# A helical minibinder on the basic, partly nonpolar face of a PaaI family thioesterase

This site asks a binder to cover exposed aromatic and aliphatic side chains while accommodating the arginines and lysines around them. Nonpolar surface gains from being buried, but a charged group that loses its water needs a polar partner in return. The target is a PaaI family thioesterase from Alcaligenaceae, and the binder is a 72-residue miniprotein.

Target sequence: MTRSVDPDDTNWRERSVPGLMDTLGPLLSKKDGDQWLYGLRIRQEHLNPFNIVHGGTITTLMDQTVSVVAWAHTHKSPCVTVQLNVSFLGSARLGDLLVASGRVVKATGSLLFVEGHIMVNENVIATAQGVMKRVNPN

Starting binder: MTYEEQFRKILREEKDEEDRDWKIYLLGLKAMKDYSEKYGRPADPFNPGLQAWMRAVERAYLKAEKEVEAER

The two are predicted to dock like this:
């Protein structure tokens, strides 16, 4: 049995991304089959005054998730967010593990239309639609 | 070290695919920061200077990737 510090076991790895994500982080990542999952363990500073996860925390994880998804789709080319629409569909509490994933729905020119979702266990906490722009338009 | 040399080093030396991909991702982000520091302006994605800079970075990655692939 491995001695993982993650409560859910397994192959979650801590990742650093300088800036806001590290302030809320560490970001967690793992490969699940052919796709990547991203995670954030909820701590007190992630909560709103009512002790449920802040919409800003969810939005930060969502933006980071779709940013890496777009990067992977564009042959490792950084992208920036042009639009991110987030629907907050459920709540999460202290100690929950947010699990995020995303995909590119369509890429045309330098624009990538993405979507993502965040889960806690089997429950959908948030969904998102976004537009990413590859910094190198060609 | 040039970006190509840095990408090549990562591709050769990082044997774990997940760690390798993450280092490549971060180097791309660092390249945008490098532009901002060198020219004293924000890394605005609509700036033609930044666009050209990142085109060169992307070419460096693809060249390093092709070279390392050929070594298999």
């Amino acid at each position: 049995m491995t001695r993982s510090v993650d409560p859910d076991d397994t192959n979650w790895r801590e990742r650093s991304v300088p800036g806001l994500m590290d302030t809320l982080g560490p970001l967690l990542s793992k490969k699940d089959g052919d796709q990547w999952l991203y995670g954030l363990r909820i701590r007190q500073e992630h909560l709103n005054p009512f002790n449920i996860v802040h919409g800003g925390t969810i939005t930060t994880l969502m933006d980071q998730t779709v940013s890496v998804v777009a990067w992977a789709h564009t042959h490792k080319s950084p992208c920036v967010t042009v639009q991110l629409n987030v629907s907050f569909l459920g709540s999460a509490r202290l100690g929950d593990l947010l699990v995020a994933s995303g995909r590119v729905v369509k890429a045309t020119g330098s624009l990538l239309f993405v979507e993502g979702h965040i889960m806690v266990n089997e429950n959908v906490i948030a969904t998102a639609q976004g537009v990413m722009k590859r910094v190198n338009p060609n | 070290m040039t970006y190509e040399e840095q990408f090549r080093k990562i591709l050769r030396e990082e044997k774990d695919e997940e760690d390798r991909d993450w280092k490549i991702y971060l180097l791309g982000l660092k390249a945008m920061k490098d532009y901002s520091e060198k020219y004293g302006r924000p890394a605005d994605p609509f700036n033609p200077g930044l666009q050209a800079w990142m085109r060169a970075v992307e070419r460096a990655y693809l060249k390093a990737e092709k070279e390392v692939e050929a070594e298999r």

Nothing here is measured in a lab: every structure and every outcome is a computed prediction.

At the start, binder helix 2 runs from target Arg13 and Arg15 across Val68 and Trp71. The binder's next loop and helix 3 meet target Pro78, Val80 and the C-terminal stretch. Each round begins from the running best, and its replacements carry forward only if they improve on it.

## The interface edges and the patch around target Trp71

Round 1 is D21L + Q51N. Binder Asp21, on helix 2, forms a salt bridge with target Lys76, and Gln51, on helix 3, rests against target Pro137. In a word, the prediction is worse, so the starting design stays. Asn51 still reaches the proline, while Leu21 trades the salt bridge for contact with target Trp36. The lost charge pair is a plausible cause, though neither replacement is tested alone.

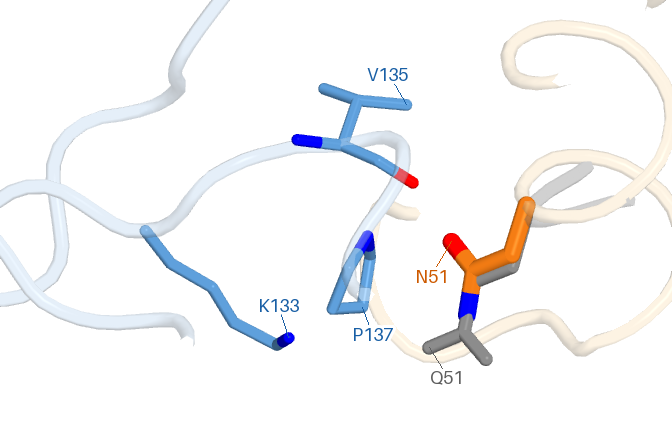
Binder replacement Q51N, with the old side chain in gray, the new one in orange, and target Lys133, Val135 and Pro137 in blue. These views use one predicted model apiece and draw its polar contacts as dashes; the text counts only contacts that most of the models share.

Round 2 makes Q51K alone, again changing the glutamine beside target Pro137. The predicted binding verdict is unfavorable, and Gln51 stays. Lys51 keeps the proline contact, but binder Ile24 loses touch with target Lys76. A positive charge probably sits poorly near target Lys133.

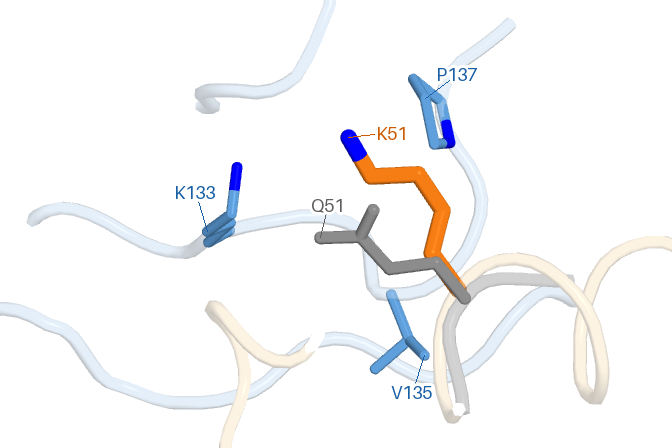
Binder replacement Q51K beside target Lys133, Val135 and Pro137.

Round 3 is D19P + Y25H, both on helix 2. Binder Asp19 pairs with target Arg13 and Arg15, and Tyr25 hydrogen-bonds to target Gln64 while lying against Val68 and Trp71. The computed outcome for target engagement is a large loss, and the pair is dropped. The binder cannot be placed reliably, so there are no new contacts to read. Proline may disturb the helix as well as remove a charge, and histidine may fall short of the tyrosine's reach.

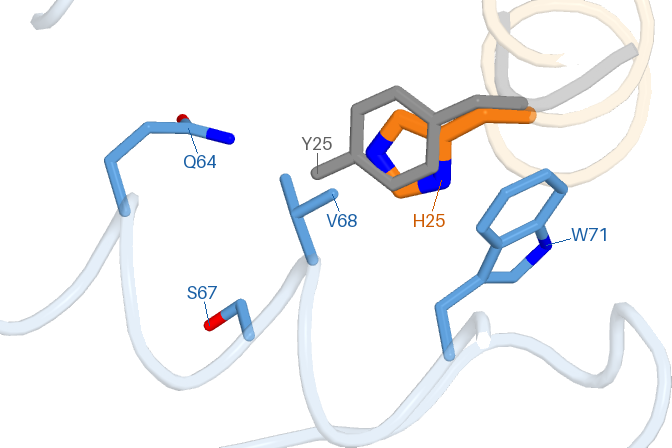
Binder replacement Y25H with target Gln64, Ser67, Val68 and Trp71.

Round 4, I24W, replaces a helix 2 isoleucine that leans on target Trp71 and Lys76. The binder is predicted to bind about as before, so Ile24 remains. Trp24 touches the same residues, while binder Tyr61 loses its contact with target Lys76. The larger ring apparently finds nothing more to cover.

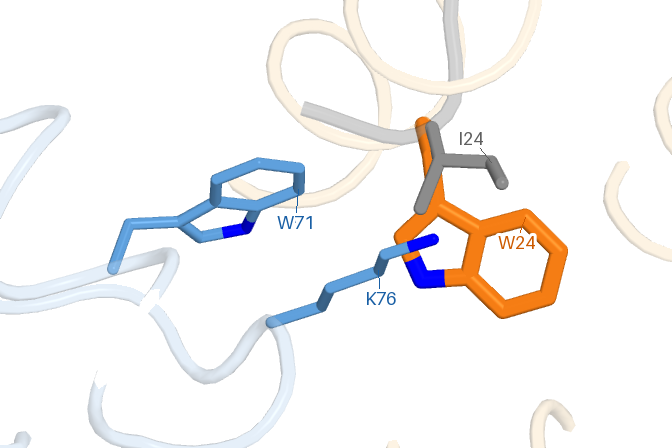
Binder replacement I24W against target Trp71 and Lys76.

## The target's arginine-bearing strand

Round 5 combines E18S + D19A + P45N. Binder Glu18 and Asp19 both form salt bridges with target Arg13 and Arg15, and the glutamate also lies against target Lys31 and Trp36. Pro45, in the binder's loop, sits on target Val80. This variant is predicted to underperform the running best by a wide margin and is discarded. Ser18 hydrogen-bonds to target Arg15, Ala19 only grazes it, and Asn45 touches target Val80 and Lys133. Binder Glu17 also loses its salt bridge to target Lys31. Stripping acids from beside a basic strand is the likeliest cost.

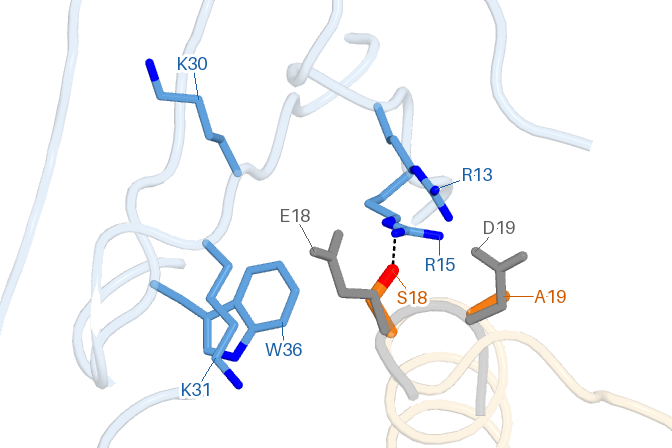
Binder replacements E18S + D19A near target Arg13, Arg15, Lys31 and Trp36.

Round 6 is D19S + D21N + Y25H. It changes the aspartate paired with the target arginines, the aspartate paired with target Lys76, and the tyrosine bonded to target Gln64. Summed up briefly, the prediction is far worse, and nothing is kept. Ser19 and Asn21 offer hydrogen bonds to target Arg13 and Lys76, respectively, in place of salt bridges. His25 still covers target Val68 and Trp71 but misses Gln64. The lost charges, the lost hydroxyl or both could be responsible.

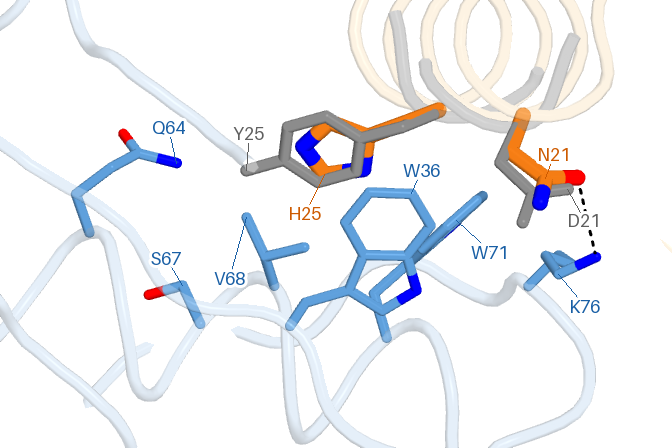
Binder replacements D21N + Y25H with target Trp36, Gln64, Val68, Trp71 and Lys76.

Round 7, E18D, shortens the glutamate that bridges to target Arg13 and Arg15 and touches Lys31 and Trp36. The modelled verdict on binding is neutral, leaving Glu18 in place. Asp18 retains only the contact with target Trp36. These particular salt bridges therefore seem dispensable, at least while the negative charge remains nearby.

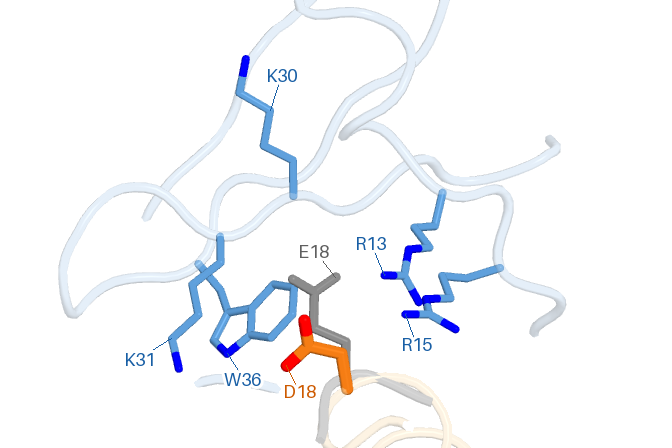
Binder replacement E18D near target Arg13, Arg15, Lys31 and Trp36.

Round 8, E18L, swaps the same arginine-paired glutamate for a nonpolar side chain. For engagement of the target, the predicted outcome is a loss, and Glu18 stays. Leu18 lies against target Arg13 and Trp36 without any salt bridge. Since aspartate also lacks the bridges yet is tolerated, the position probably benefits from general attraction to this positive region.

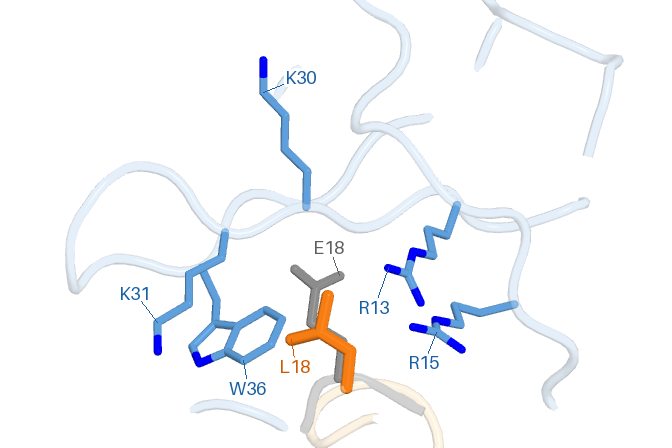
Binder replacement E18L near target Arg13, Arg15, Lys31 and Trp36.

## The target's Pro78 loop and C-terminal stretch

Round 9, M54G, removes a helix 3 side chain that spans target Pro78 and Val135. The binder is now expected to bind less readily, so Met54 is retained. Gly54 only brushes target Val135 and Asn136, and binder Ile24 parts from target Lys76. Glycine probably leaves a gap over nonpolar surface and may also loosen the helix.

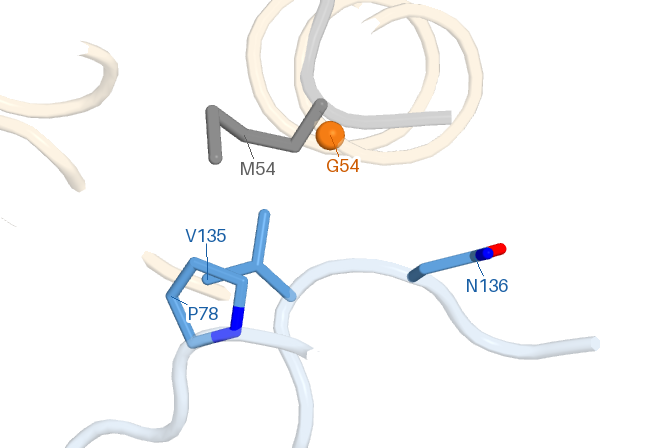
Binder replacement M54G with target Pro78, Val135 and Asn136.

Round 10 is L26I + G28Q + R55T. On helix 2, Leu26 only skims target Ser16, Val17 and Pro18, and Gly28 scarcely reaches target Pro78. On helix 3, Arg55 lies against target Asn136. This binder is predicted to outbind the running best and takes its place.

Ile26 settles on target Val17. Gln28 hydrogen-bonds to target Trp71 and the Lys76 backbone while resting on Pro78, and Thr55 hydrogen-bonds to target Asn136. Some packing is lost elsewhere, including that of binder Met54 on target Pro78. Filling the space above the glycine is an attractive explanation, but removing an arginine near a basic surface could also help, and the credit belongs to the set.

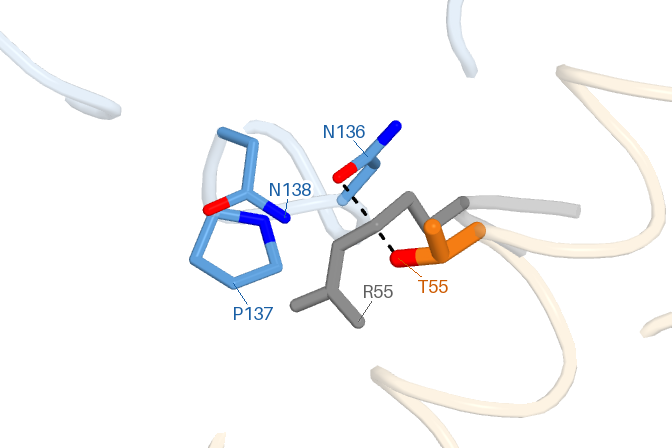
Binder replacement R55T beside target Asn136, Pro137 and Asn138.

Round 11 makes P45I + E58L + Y61K. Binder Pro45 touches target Val80. On helix 3, Glu58 pairs with target Arg134 and hydrogen-bonds to Ser77 and Asn136, and Tyr61 leans on target Lys76. The one-word prediction is neutral, and the set is not carried forward. Ile45 adds contact with target Lys133, Leu58 touches only target Asn136, and Lys61 stays against target Lys76. Either the glutamate's polar bonds contribute little, or gains such as a salt bridge from binder Asp21 to target Lys31 offset them.

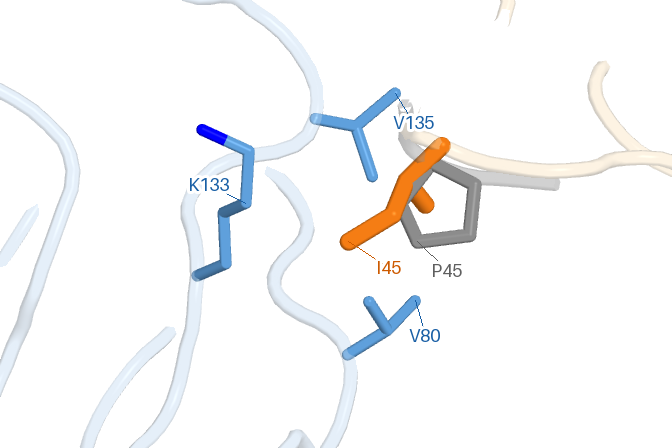
Binder replacement P45I with target Val80, Lys133 and Val135.

Round 12, E58Y, changes only that glutamate, the partner of target Ser77, Arg134 and Asn136. The computed binding verdict is favorable, and Tyr58 joins the running best. It hydrogen-bonds to the backbone of target His75 and lies along His75, Lys76, Ser77 and Asn136. Binder Glu65 gains a hydrogen bond to target His75, while binder Thr55 lets go of target Asn136. A broad ring with a polar tip seems to suit this loop, since it can both cover the surface and bond to the backbone.

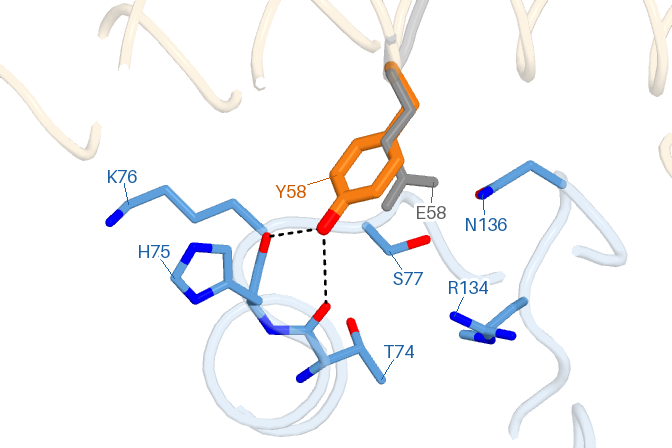
Binder replacement E58Y among target His75, Lys76, Ser77, Arg134 and Asn136.

Round 13 is G40H + Q51E. Gly40, in the binder's loop, has no lasting contact with the target, and Gln51 rests on target Pro137. Predicted engagement is essentially unchanged, and neither replacement is kept. His40 finds no steady partner, while Glu51 adds a salt bridge to target Lys133 and binder Phe46 reaches target Val82. The added contacts do not explain the flat result.

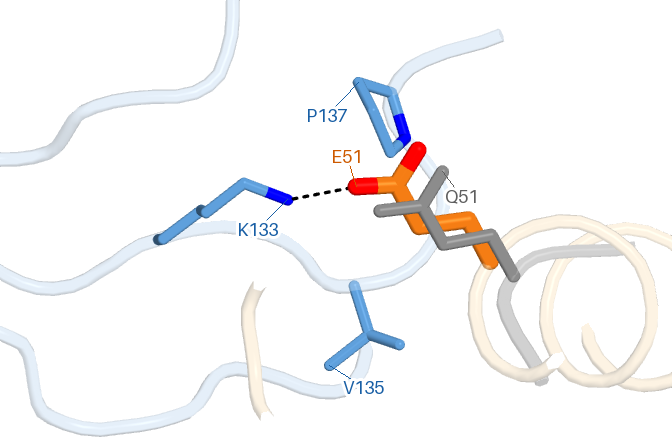
Binder replacement Q51E beside target Lys133, Val135 and Pro137.

Round 14 is I24V + D34E + Q51E. Binder Ile24 touches target Trp71 and Lys76, Asp34 on helix 2 makes no stable target contact, and Gln51 meets target Pro137. The modelled binder binds much as before, so the running best stands. Val24 keeps only target Trp71, Glu34 remains unengaged, and Glu51 again pairs with target Lys133. That salt bridge may do little more than repay the cost of displacing water from its charges.

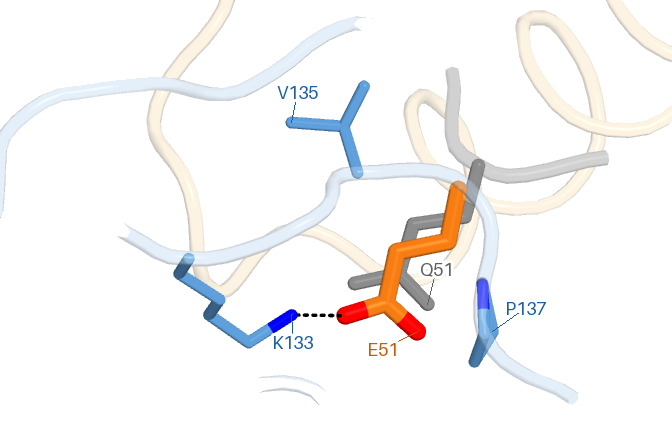
Binder replacement Q51E with target Lys133, Val135 and Pro137.

## Across the site, from target Arg13 to Val80

Round 15 is E18D + Y25D. Binder Glu18 pairs with target Arg13 and Arg15, and Tyr25 bonds to target Gln64 over Val68 and Trp71. In the prediction this binder falls far short of the running best, and it is set aside. Asp18 touches only target Trp36. Asp25 leaves target Gln64 and Val68 and pairs with Lys76, which loses its bridge to binder Asp21. Because E18D alone is neutral in the starting design, suspicion falls on putting a small acid where a ring covers nonpolar surface.

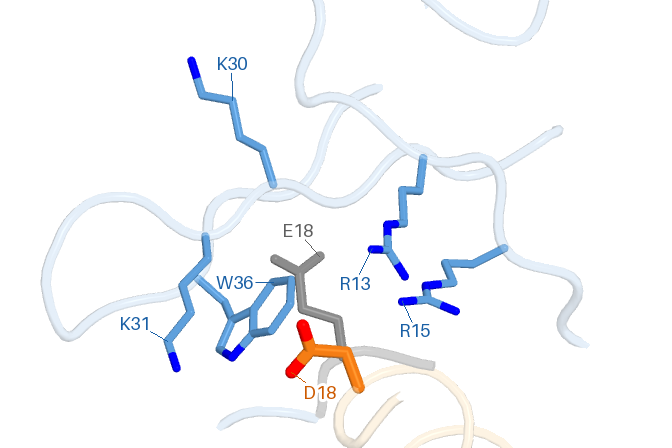
Binder replacement E18D with target Arg13, Arg15, Lys31 and Trp36.

Round 16 is L50F + Q51E, at helix 3 neighbors that touch target Val135 and Pro137, respectively. In a word, the prediction is better, and both carry forward. Phe50 lies on target Val80, binder Met32 gains contact with target Pro78 and Val80, and Glu51 pairs with target Lys133. Q51E brings no gain in its earlier combinations, which points toward the phenylalanine and the repacking around it. L50F is not tested alone, however, and the two may cooperate.

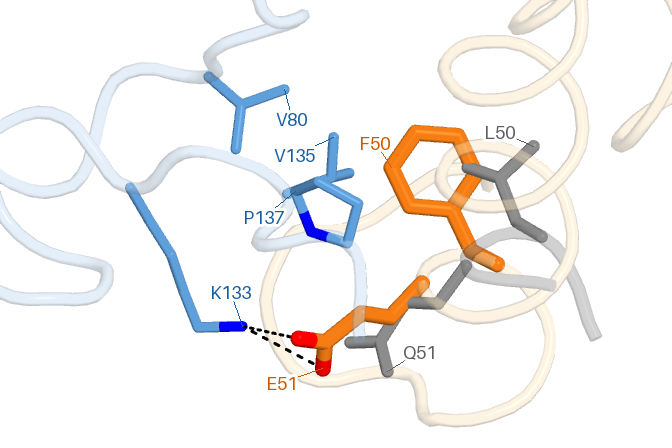
Binder replacements L50F + Q51E with target Val80, Lys133, Val135 and Pro137.

## The middle of binder helix 2

Round 17 makes Q28M + L62R. Binder Gln28 hydrogen-bonds to target Trp71 and the Lys76 backbone and rests on Pro78, while Leu62, on helix 3, only grazes target His75 and Pro137. The predicted verdict is unfavorable, and both are dropped. Met28 makes just glancing contact with the glutamine's partners, Arg62 hardly reaches target His75, and binder Tyr58 loses part of its hold. Methionine cannot reproduce the amide's hydrogen bonds, which likely matters, though the added positive charge may contribute.

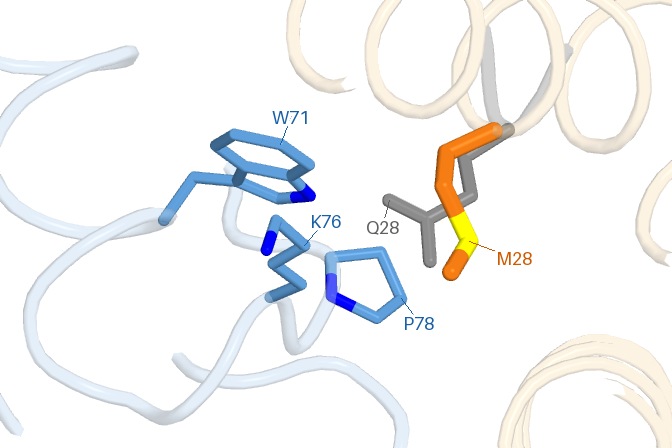
Binder replacement Q28M against target Trp71, Lys76 and Pro78.

Round 18 is I26M + Q28R + E51I. Binder Ile26 sits on target Val17, Gln28 bonds to target Trp71 and the Lys76 backbone, and Glu51 pairs with target Lys133. The expected outcome for engagement is a large loss, and the running best is unchanged. Met26 shifts to target Pro18, Arg28 keeps only target Pro78, and Ile51 touches target Val135. Binder Trp22 also loses its hydrogen bond to the backbone of target Ser16. Lost polar bonds and a more positive binder plausibly add up.

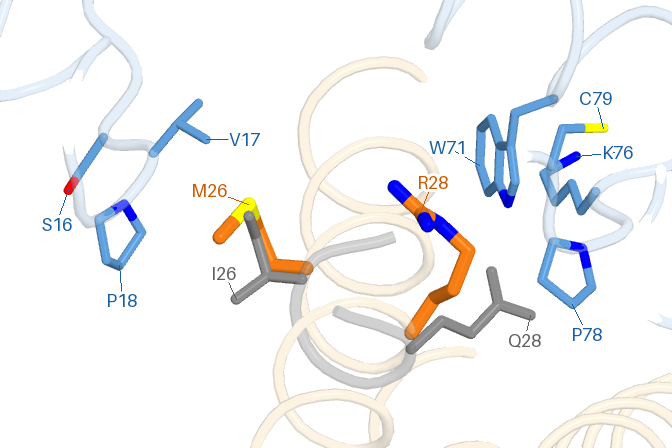
Binder replacements I26M + Q28R with target Val17, Pro18, Trp71, Lys76 and Pro78.

Round 19 is D21Y + W22L + E51D. Binder Asp21 and Glu51 pair with target Lys76 and Lys133, respectively. Binder Trp22 nestles among target Arg15, Val17, Leu27, Tyr38 and Val68 and bonds to the Ser16 backbone. The binder is now predicted to bind less readily, and the set is rejected. Tyr21 touches target Trp71 and Lys76 without a salt bridge, Leu22 reaches only target Arg15, and Asp51 preserves its charge pair. The underfilled tryptophan pocket is a likely cause, but it cannot be separated from the other changes.

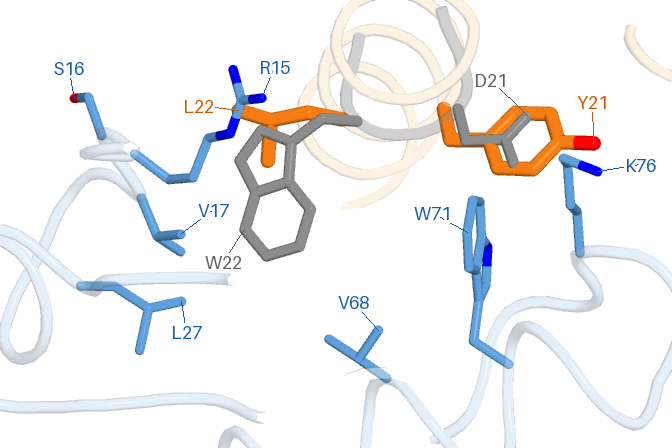
Binder replacements D21Y + W22L with target Arg15, Val17, Leu27, Val68, Trp71 and Lys76.

## The whole interface

The overall best is the design from round 16, which carries L26I + G28Q + L50F + Q51E + R55T + E58Y. It is predicted to bind far better than the start, and its interface is modelled with confidence.

Final binder: MTYEEQFRKILREEKDEEDRDWKIYILQLKAMKDYSEKYGRPADPFNPGFEAWMTAVYRAYLKAEKEVEAER

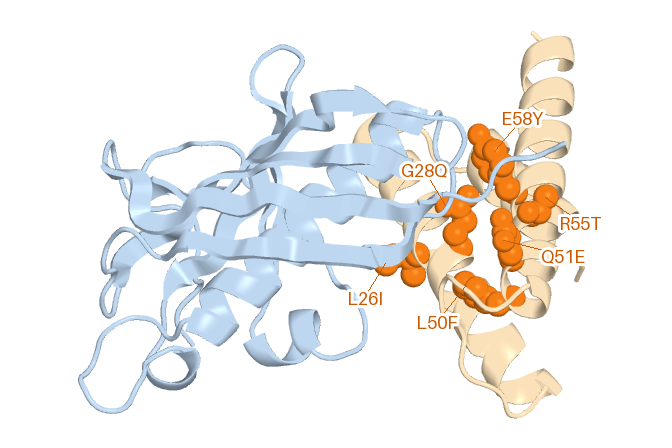
The final complex, with the target in pale blue, the binder in pale orange, and side chains that differ from the start as orange spheres.

The predictions favor a binder with an aromatic center and acids facing the target's basic residues. On helix 2, that means Trp22 in the pocket by target Val17 and Tyr38, and Tyr25 reaching across target Val68 to Gln64. It also means acids at positions 18, 19 and 21, opposite target Arg13, Arg15 and Lys76, with Ile26 on target Val17 and a hydrogen-bonding amide at 28. Of these positions only 18 is varied alone, and there either acid serves.

On helix 3, the predictions favor a substantial nonpolar side chain at 54, tyrosine at 58 along the target's His75 loop, and Phe50 together with Glu51 by target Val80 and Lys133. Binder position 24 tolerates smaller and larger nonpolar side chains, and an extra salt bridge does not guarantee a gain. The changes to avoid, on this computed evidence, are neutralizing the acids at 18, 19 and 21, placing a positive charge at 51, shrinking the aromatics at 22 and 25, giving up the amide at 28, and cutting position 54 back to glycine.